# Substitutions in a nanobody modelled against Rhodococcus acyl carrier protein

The target is the acyl carrier protein from Rhodococcus.

Target sequence: MQTLNAQDVVRVRTVLEKFGKLPVPVESIDEAADLYDSGLTSHASVNVMIALEDEFDVEFPDTMLQKSTFGSINAIAAAIAQLTD

Starting nanobody, numbered sequentially along the chain: QLQLVESGGGLVQAGGSMRLSCAASGTLTVDLYGWHRQAPGKQRELVAKIADDRTSYDDSVKGRFTISRDNTKNTVYLQMNSLKVEDTAVYYCAAITDESWERDYWGQGTQVTVSS

This is the structural model for those sequences.
């Protein structure tokens, strides 16, 4: 049974592929894997953050503007789910 | 090291326009610039942010404010149109650098006063 989270994960992966400048294919990255260990830089993570705001029509609050919010595909999806509640 | 200096504030009539500037100096590369504001008696709030050429805005200013940057001058701008009395605040420039996600770099602020 498909959930809303699966659809959100596909959209997150698309943003990461376009803007993350990752050295490996995003499809090869496990949803729980640490994105910074996978090659996400601070600069790229900021660009991904803004691209996610556009993709999901959300605004990350100051309390979420921290490294850990973008630490994994799961973390990103959870943050977005909280904002689109 | 990074230093941020805001300019361009002042008094403007409601419905008017104003452009703020934030000049950055130092050796650090800025990944994200933000404009924040603090109205009397209120908490500081994020108004707009820019990374490279990507922008994001608080809903209260969408369509009226535009953030931009000139990398050759290390300067970020906030163009404010259709100003309302509610936009009256001290406006602060802030930055996240390539070495951290913390917004430890802030300017001293510039006052914007919108009169009816």

All structures and effects on binding are computed, not measured, and reflect how a structure prediction model judges the interface.

## Step 1: S56I

S56I, in CDR2 of the starting design, is predicted to be deleterious. Serine hydrogen bonds to target E53, which an isoleucine side chain cannot do. Losing that bond may matter in this background, but the variant is not placed reliably enough to tell. The starting sequence remains the working design.

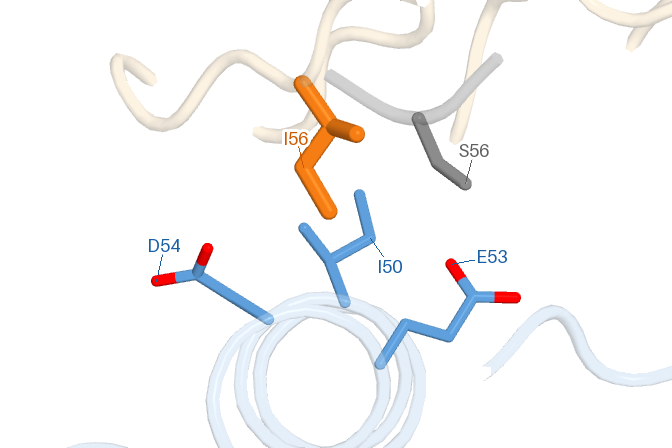
S56I beside target I50, E53 and D54, with the old side chain in gray, the new one in orange and target residues in blue. The close-ups each come from a single predicted structure, whose polar contacts are dashed; the text goes by what most predictions agree on, which may be fewer bonds.

## Step 2: L32R

Predicted affinity falls sharply with L32R in CDR1, and the substitution is dropped. Leucine rests against target V46. The arginine variant has no dependable pose, but a long, charged side chain is probably a poor partner for this nonpolar surface.

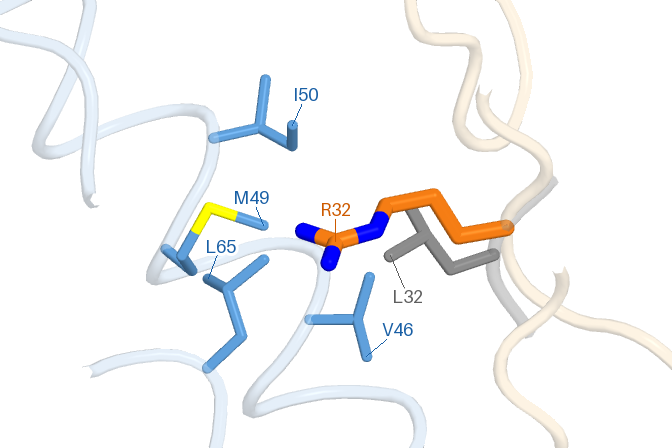
L32R with target V46, M49, I50 and L65.

## Step 3: D31T/L32V

The CDR1 pair D31T/L32V comes out behind in the prediction and is not kept. Binder D31 hydrogen bonds to target S42 and H43, while binder L32 meets target V46. The β-branched replacements may reach these partners less well, although the variant's placement is uncertain and the two effects cannot be separated.

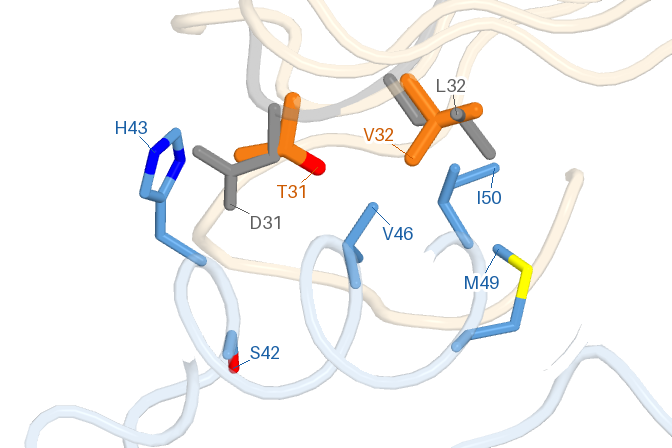
D31T/L32V with target S42, H43, V46, M49 and I50.

## Step 4: S56D/W101L

With S56D/W101L, predicted affinity is lower, so the working design stands. In CDR3, W101 hydrogen bonds to target S45 and also lies against V46, L65, Q66, K67 and F70. Leucine may fill that site poorly, and aspartate at binder position 56 could be repelled by target E53. Both ideas are inferences, since the model finds no convincing arrangement for this complex.

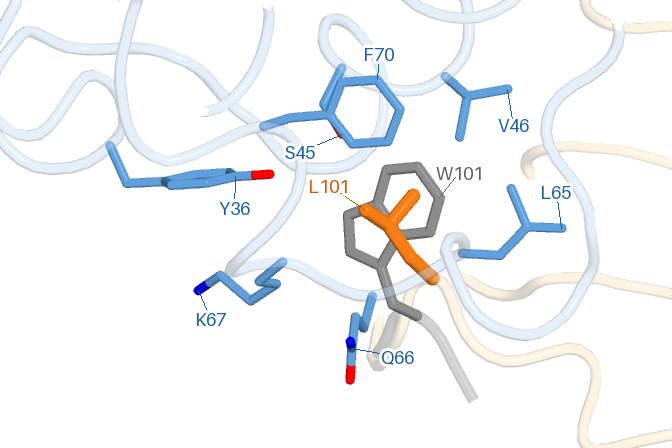
W101L among target Y36, S45, V46, L65, Q66, K67 and F70.

## Step 5: R54L/S100H

R54L/S100H is predicted to be neutral. In CDR2, R54 contacts target F19, I50 and A51 without forming a salt bridge, and leucine covers similar ground at F19, N47 and I50. In CDR3, S100 only grazes target S42, and histidine finds no lasting partner.

Elsewhere, binder W101 moves its hydrogen bond from target S45 to S42, binder K49 leaves target M49, and binder D59 no longer sits near the like charge of target E59. These changes appear to balance, and neither substitution is kept at this step.

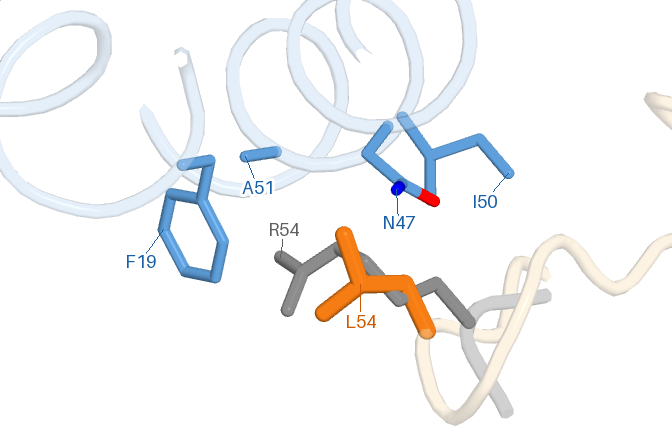
R54L with target F19, N47, I50 and A51.

## Step 6: R54L/W101M

Predicted affinity rises with R54L/W101M, which becomes the working design. Binder L54 again lies on target F19, N47 and I50. M101 gives up the tryptophan's hydrogen bond but stays against target S45, L65, Q66 and F70. New packing joins binder D31, L32 and D52 to target V46, I50 and N47, respectively. Binder S56 loses its hydrogen bond to target E53, and binder K49 and D59 change as in step 5.

A flexible methionine may let the neighboring loops settle closer to the target helix. The contrast with step 5 points toward W101M, but neither substitution is tested alone.

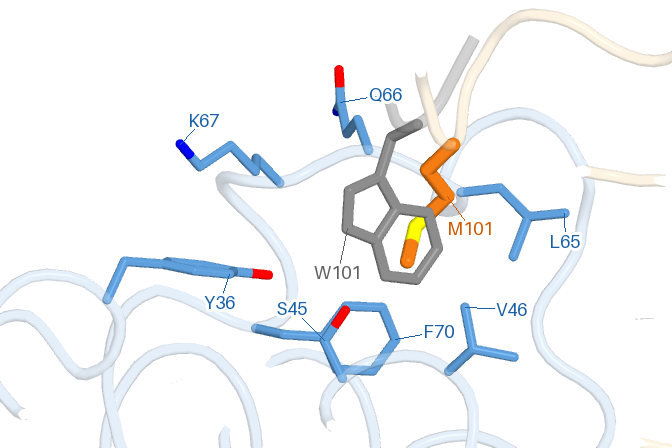
W101M among target Y36, S45, V46, L65, Q66, K67 and F70.

## Step 7: L32F

L32F comes out behind the new working design in the prediction. Phenylalanine retains leucine's contacts with target V46 and I50 and adds M49, while binder D98 gains a backbone hydrogen bond to target S42. These contacts do not explain the decline, though the rigid ring may fit less comfortably. Leucine stays.

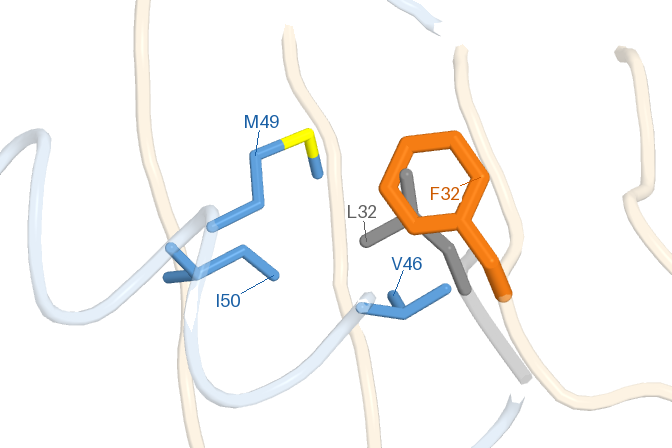
L32F against target V46, M49 and I50.

## Step 8: D52L/I96L

The pair D52L/I96L is predicted to be deleterious and is set aside. In CDR2, D52 hydrogen bonds to target H43 and N47. Leucine keeps packing and a backbone hydrogen bond with N47 but loses H43. In CDR3, I96 merely brushes target L65, and its replacement makes no stable contact. Binder D31 and A51 gain some packing, while binder L32 leaves target I50. The missing carboxylate is a plausible cause, although I96L may contribute.

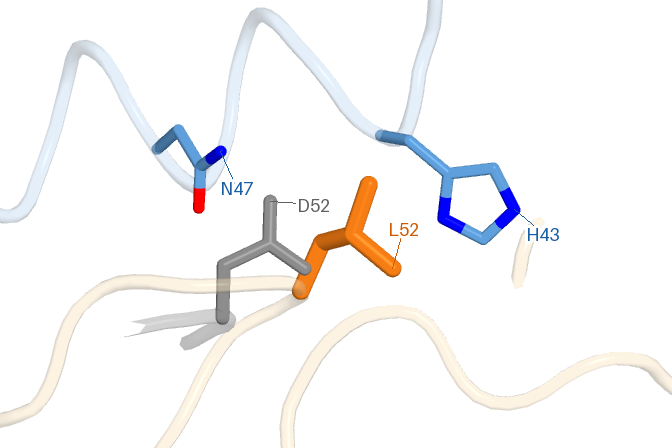
D52L beside target H43 and N47.

## Step 9: A51V/L54R

Predicted affinity is much lower for A51V/L54R, and both CDR2 substitutions are discarded. Binder A51 sits just within reach of target V46, N47 and I50, so valine could crowd the helix. Arginine returns a charge to the patch around target F19 and I50, yet the neutral result of step 5 suggests that it can be tolerated there. Without a trustworthy pose, the cause stays open.

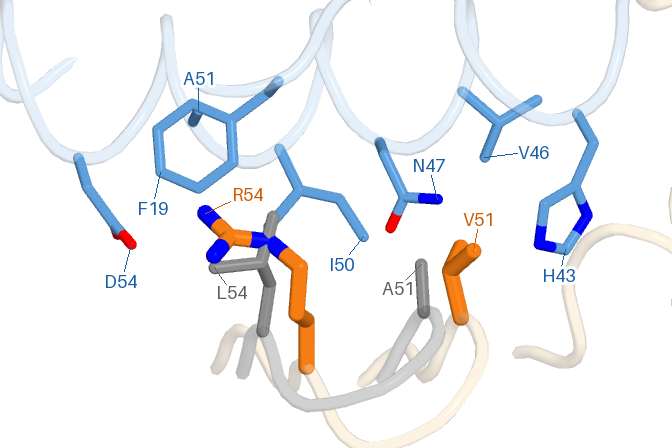
A51V/L54R with target F19, V46, N47, I50 and their neighbors.

## Step 10: L32T/D52E

L32T/D52E comes out far behind in the prediction and is not carried forward. Threonine offers less nonpolar surface than leucine to target V46 and I50. Glutamate preserves the charge at binder position 52, but its extra methylene may misalign the hydrogen bonds to target H43 and N47. The modelled complex is too uncertain to confirm either explanation.

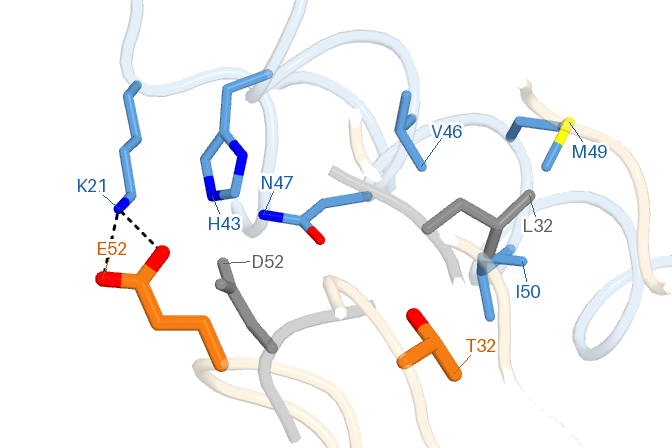
L32T/D52E with target H43, V46, N47, I50 and nearby residues.

## Step 11: S56I

Made now on the R54L/W101M background, S56I is predicted to be strongly beneficial and joins the working design. Serine at this stage has only marginal contact with target E53. Isoleucine packs against target I50, E53 and D54, extending the interface along the helix. Binder A51 and D52 gain contacts with target N47, and binder L54 shifts from target N47 to target A51. Binder D31 loses its bond to target S42, and binder L32 leaves target V46.

The same substitution is deleterious in step 1, where serine still hydrogen bonds to target E53. That bond disappears in step 6, so isoleucine plausibly now adds packing at little cost.

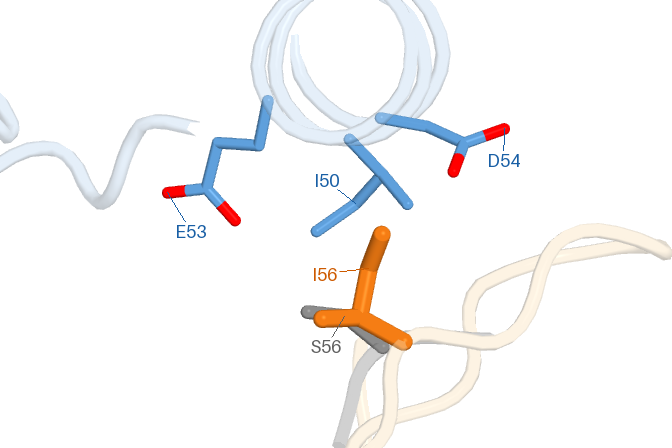
S56I against target I50, E53 and D54.

## Step 12: I56P

Predicted affinity falls steeply with I56P. Proline still touches target I50 but no longer reaches E53 or D54. Binder L32 regains target V46, while binder A51 loses target N47. Proline's short reach and its constraint on the CDR2 backbone could both be responsible, and isoleucine is retained.

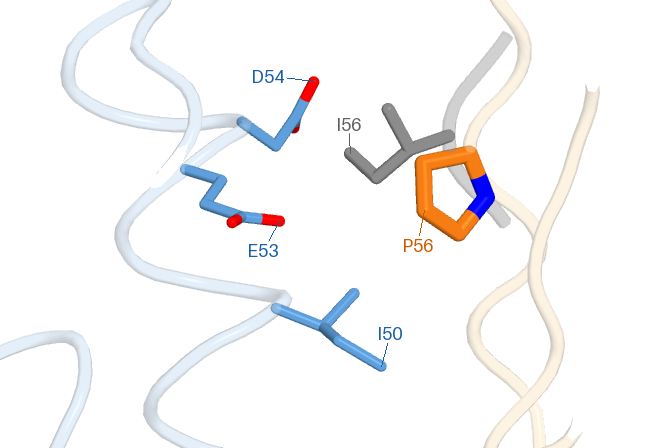
I56P with target I50, E53 and D54.

## Step 13: D31S

D31S leaves predicted affinity about unchanged. Serine remains against target H43 and V46 but lacks aspartate's hydrogen bond to H43. Binder D98 takes up a bond to that histidine, which may compensate. Binder M101 trades target L65 for M49, and binder E102 leaves target Q66. The working design keeps D31.

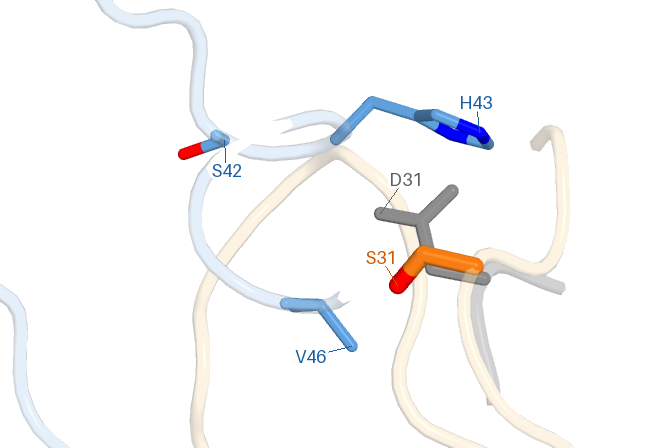
D31S near target S42, H43 and V46.

## Step 14: D31Y/E102G

D31Y/E102G comes out ahead in the prediction, and both substitutions are adopted. Tyrosine hydrogen bonds to target S42 where aspartate bonded to H43, and it lies across S42, H43 and V46. In CDR3, glycine gives up glutamate's contact with target Q66 and only skims L65. The adjacent binder R103 now forms a salt bridge with target D62 and takes over from binder M101 against target L65. Binder L32 recovers target V46, while binder A51 and D52 lose some contact with target N47.

The aromatic ring may cover the helix better, and glycine may free the loop to position R103. The gain belongs to the pair.

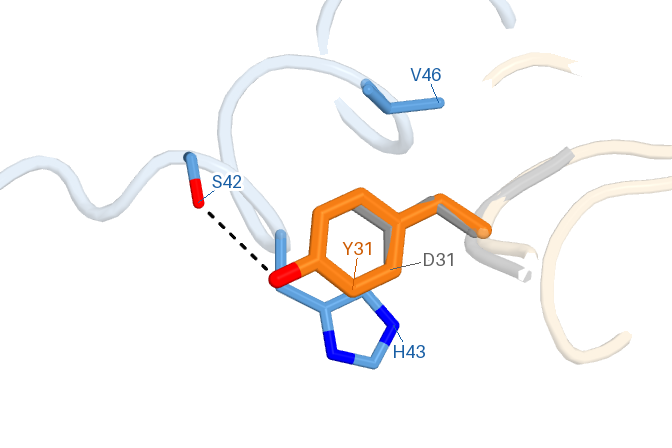
D31Y with target S42, H43 and V46.

## Step 15: D52Y/M101L

D52Y/M101L is predicted to be strongly deleterious, leaving the working design as it is. Tyrosine puts a large ring where a compact aspartate bonds to target H43 and N47. Branched leucine may not follow methionine's path among target S45, V46, Q66 and F70. No reliable binding mode emerges, so either substitution could be at fault.

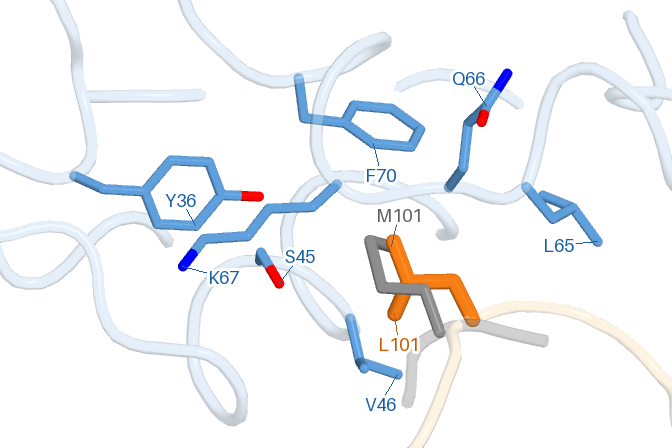
M101L among target Y36, S45, V46, L65, Q66, K67 and F70.

## Step 16: M101N

With M101N alone, predicted affinity is far lower. Asparagine loses methionine's packing with target S45, V46, Q66 and F70 and has only a glancing contact with L65. Binder A51 also comes away from target I50. A short, polar amide seems unable to occupy this partly hydrophobic site, and methionine stays.

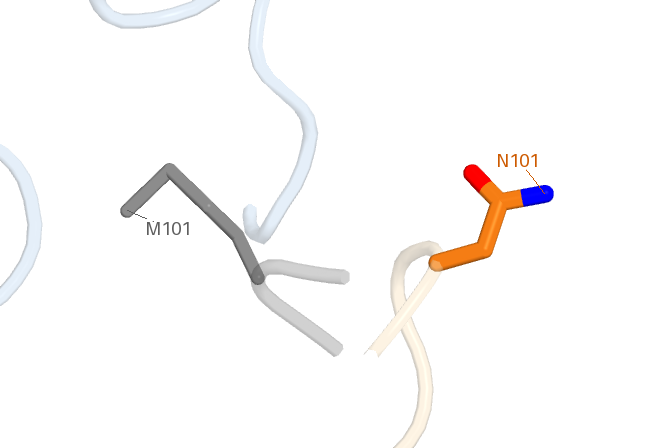
M101N, with the old binder laid onto the new pose and no target residue close enough to be drawn.

## Step 17: Y31F/I96L

A large fall in predicted affinity follows Y31F/I96L, and the pair is rejected. Phenylalanine still covers target S42, H43 and V46 but has no hydroxyl to bond with S42. Binder residue 96 stays at the fringe of target V46 and M49 and loses its light touch on L65.

CDR3 also rearranges. Binder R103 loses target D62 and L65, and binder D104 approaches the like charge of D62, although binder M101 and G102 gain packing and a backbone hydrogen bond, respectively, with target L65. Both the missing hydroxyl and the poorer charge pairing may count, and neither substitution is isolated.

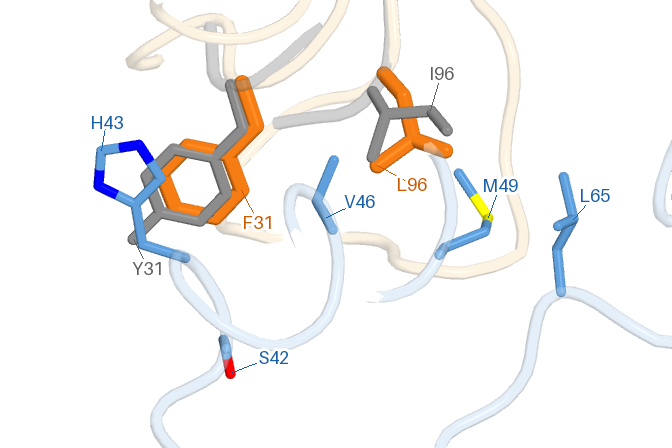
Y31F/I96L with target S42, H43, V46, M49 and L65.

## Step 18: A51Q/M101T

A51Q/M101T comes out far behind in the prediction and is not kept. Binder A51 sits directly against target I50, where glutamine may lack room. Threonine at binder position 101 is short and polar, like the asparagine of step 16, and may likewise fail to reach target F70. The variant cannot be positioned with confidence, so these readings are tentative.

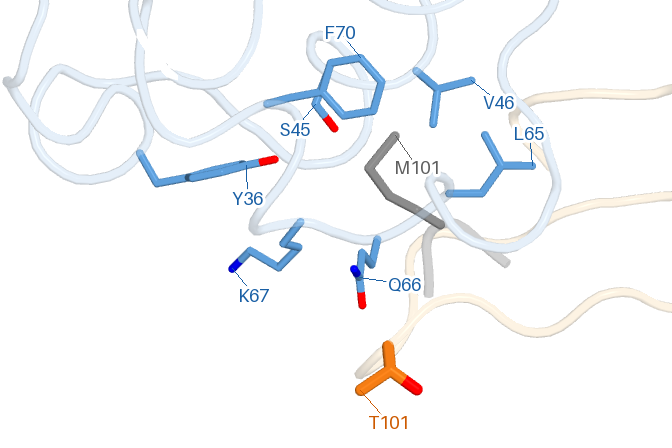
M101T, with the variant laid onto the earlier design's pose, among target Y36, S45, V46, L65, Q66, K67 and F70.

## The resulting design: D31Y/R54L/S56I/W101M/E102G

The best design in the series is the working design from step 14. Its predicted affinity is much higher than that of the starting nanobody, and its interface is modelled with confidence.

Final sequence: QLQLVESGGGLVQAGGSMRLSCAASGTLTVYLYGWHRQAPGKQRELVAKIADDLTIYDDSVKGRFTISRDNTKNTVYLQMNSLKVEDTAVYYCAAITDESMGRDYWGQGTQVTVSS

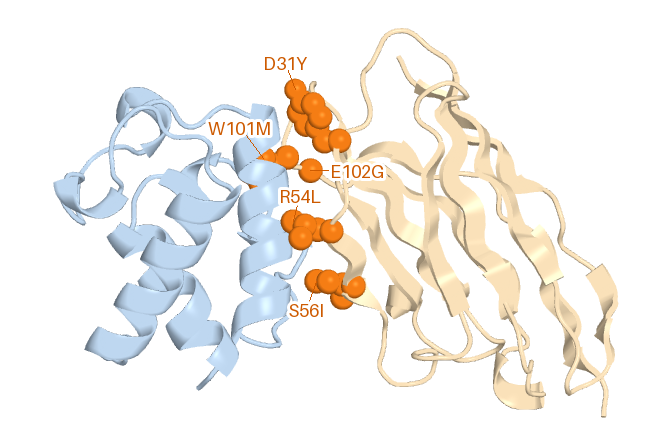
The whole final complex, with the target in pale blue, the binder in pale orange and the side chains that differ from the start as orange spheres.

## What this target wants from a binder

The predictions favor a binder that follows the target's helical surface from S42 to D54, pairing with its polar groups and covering its nonpolar ones. At the polar end, they favor binder Y31, which both covers and bonds to target S42, and a compact D52 that bonds to target H43 and N47. Around target V46, I50 and F19, they favor medium aliphatic side chains at binder L32, L54 and I56, with a small A51 among them. The benefit of I56 depends on its background and appears once R54L/W101M is present.

In CDR3, the predictions favor a flexible, nonpolar methionine at position 101, reaching target S45, V46, Q66 and F70, with glycine beside it. Salt bridges from binder K49 to target E53 and from binder R103 to target D62 complete the modelled interface, though neither position is varied.

The clearest things to avoid in the binder are arginine or phenylalanine at 32, proline at 56 and a short polar residue at 101. Paired substitutions also argue, less directly, against enlarging A51, replacing D52 or removing the hydroxyl of Y31.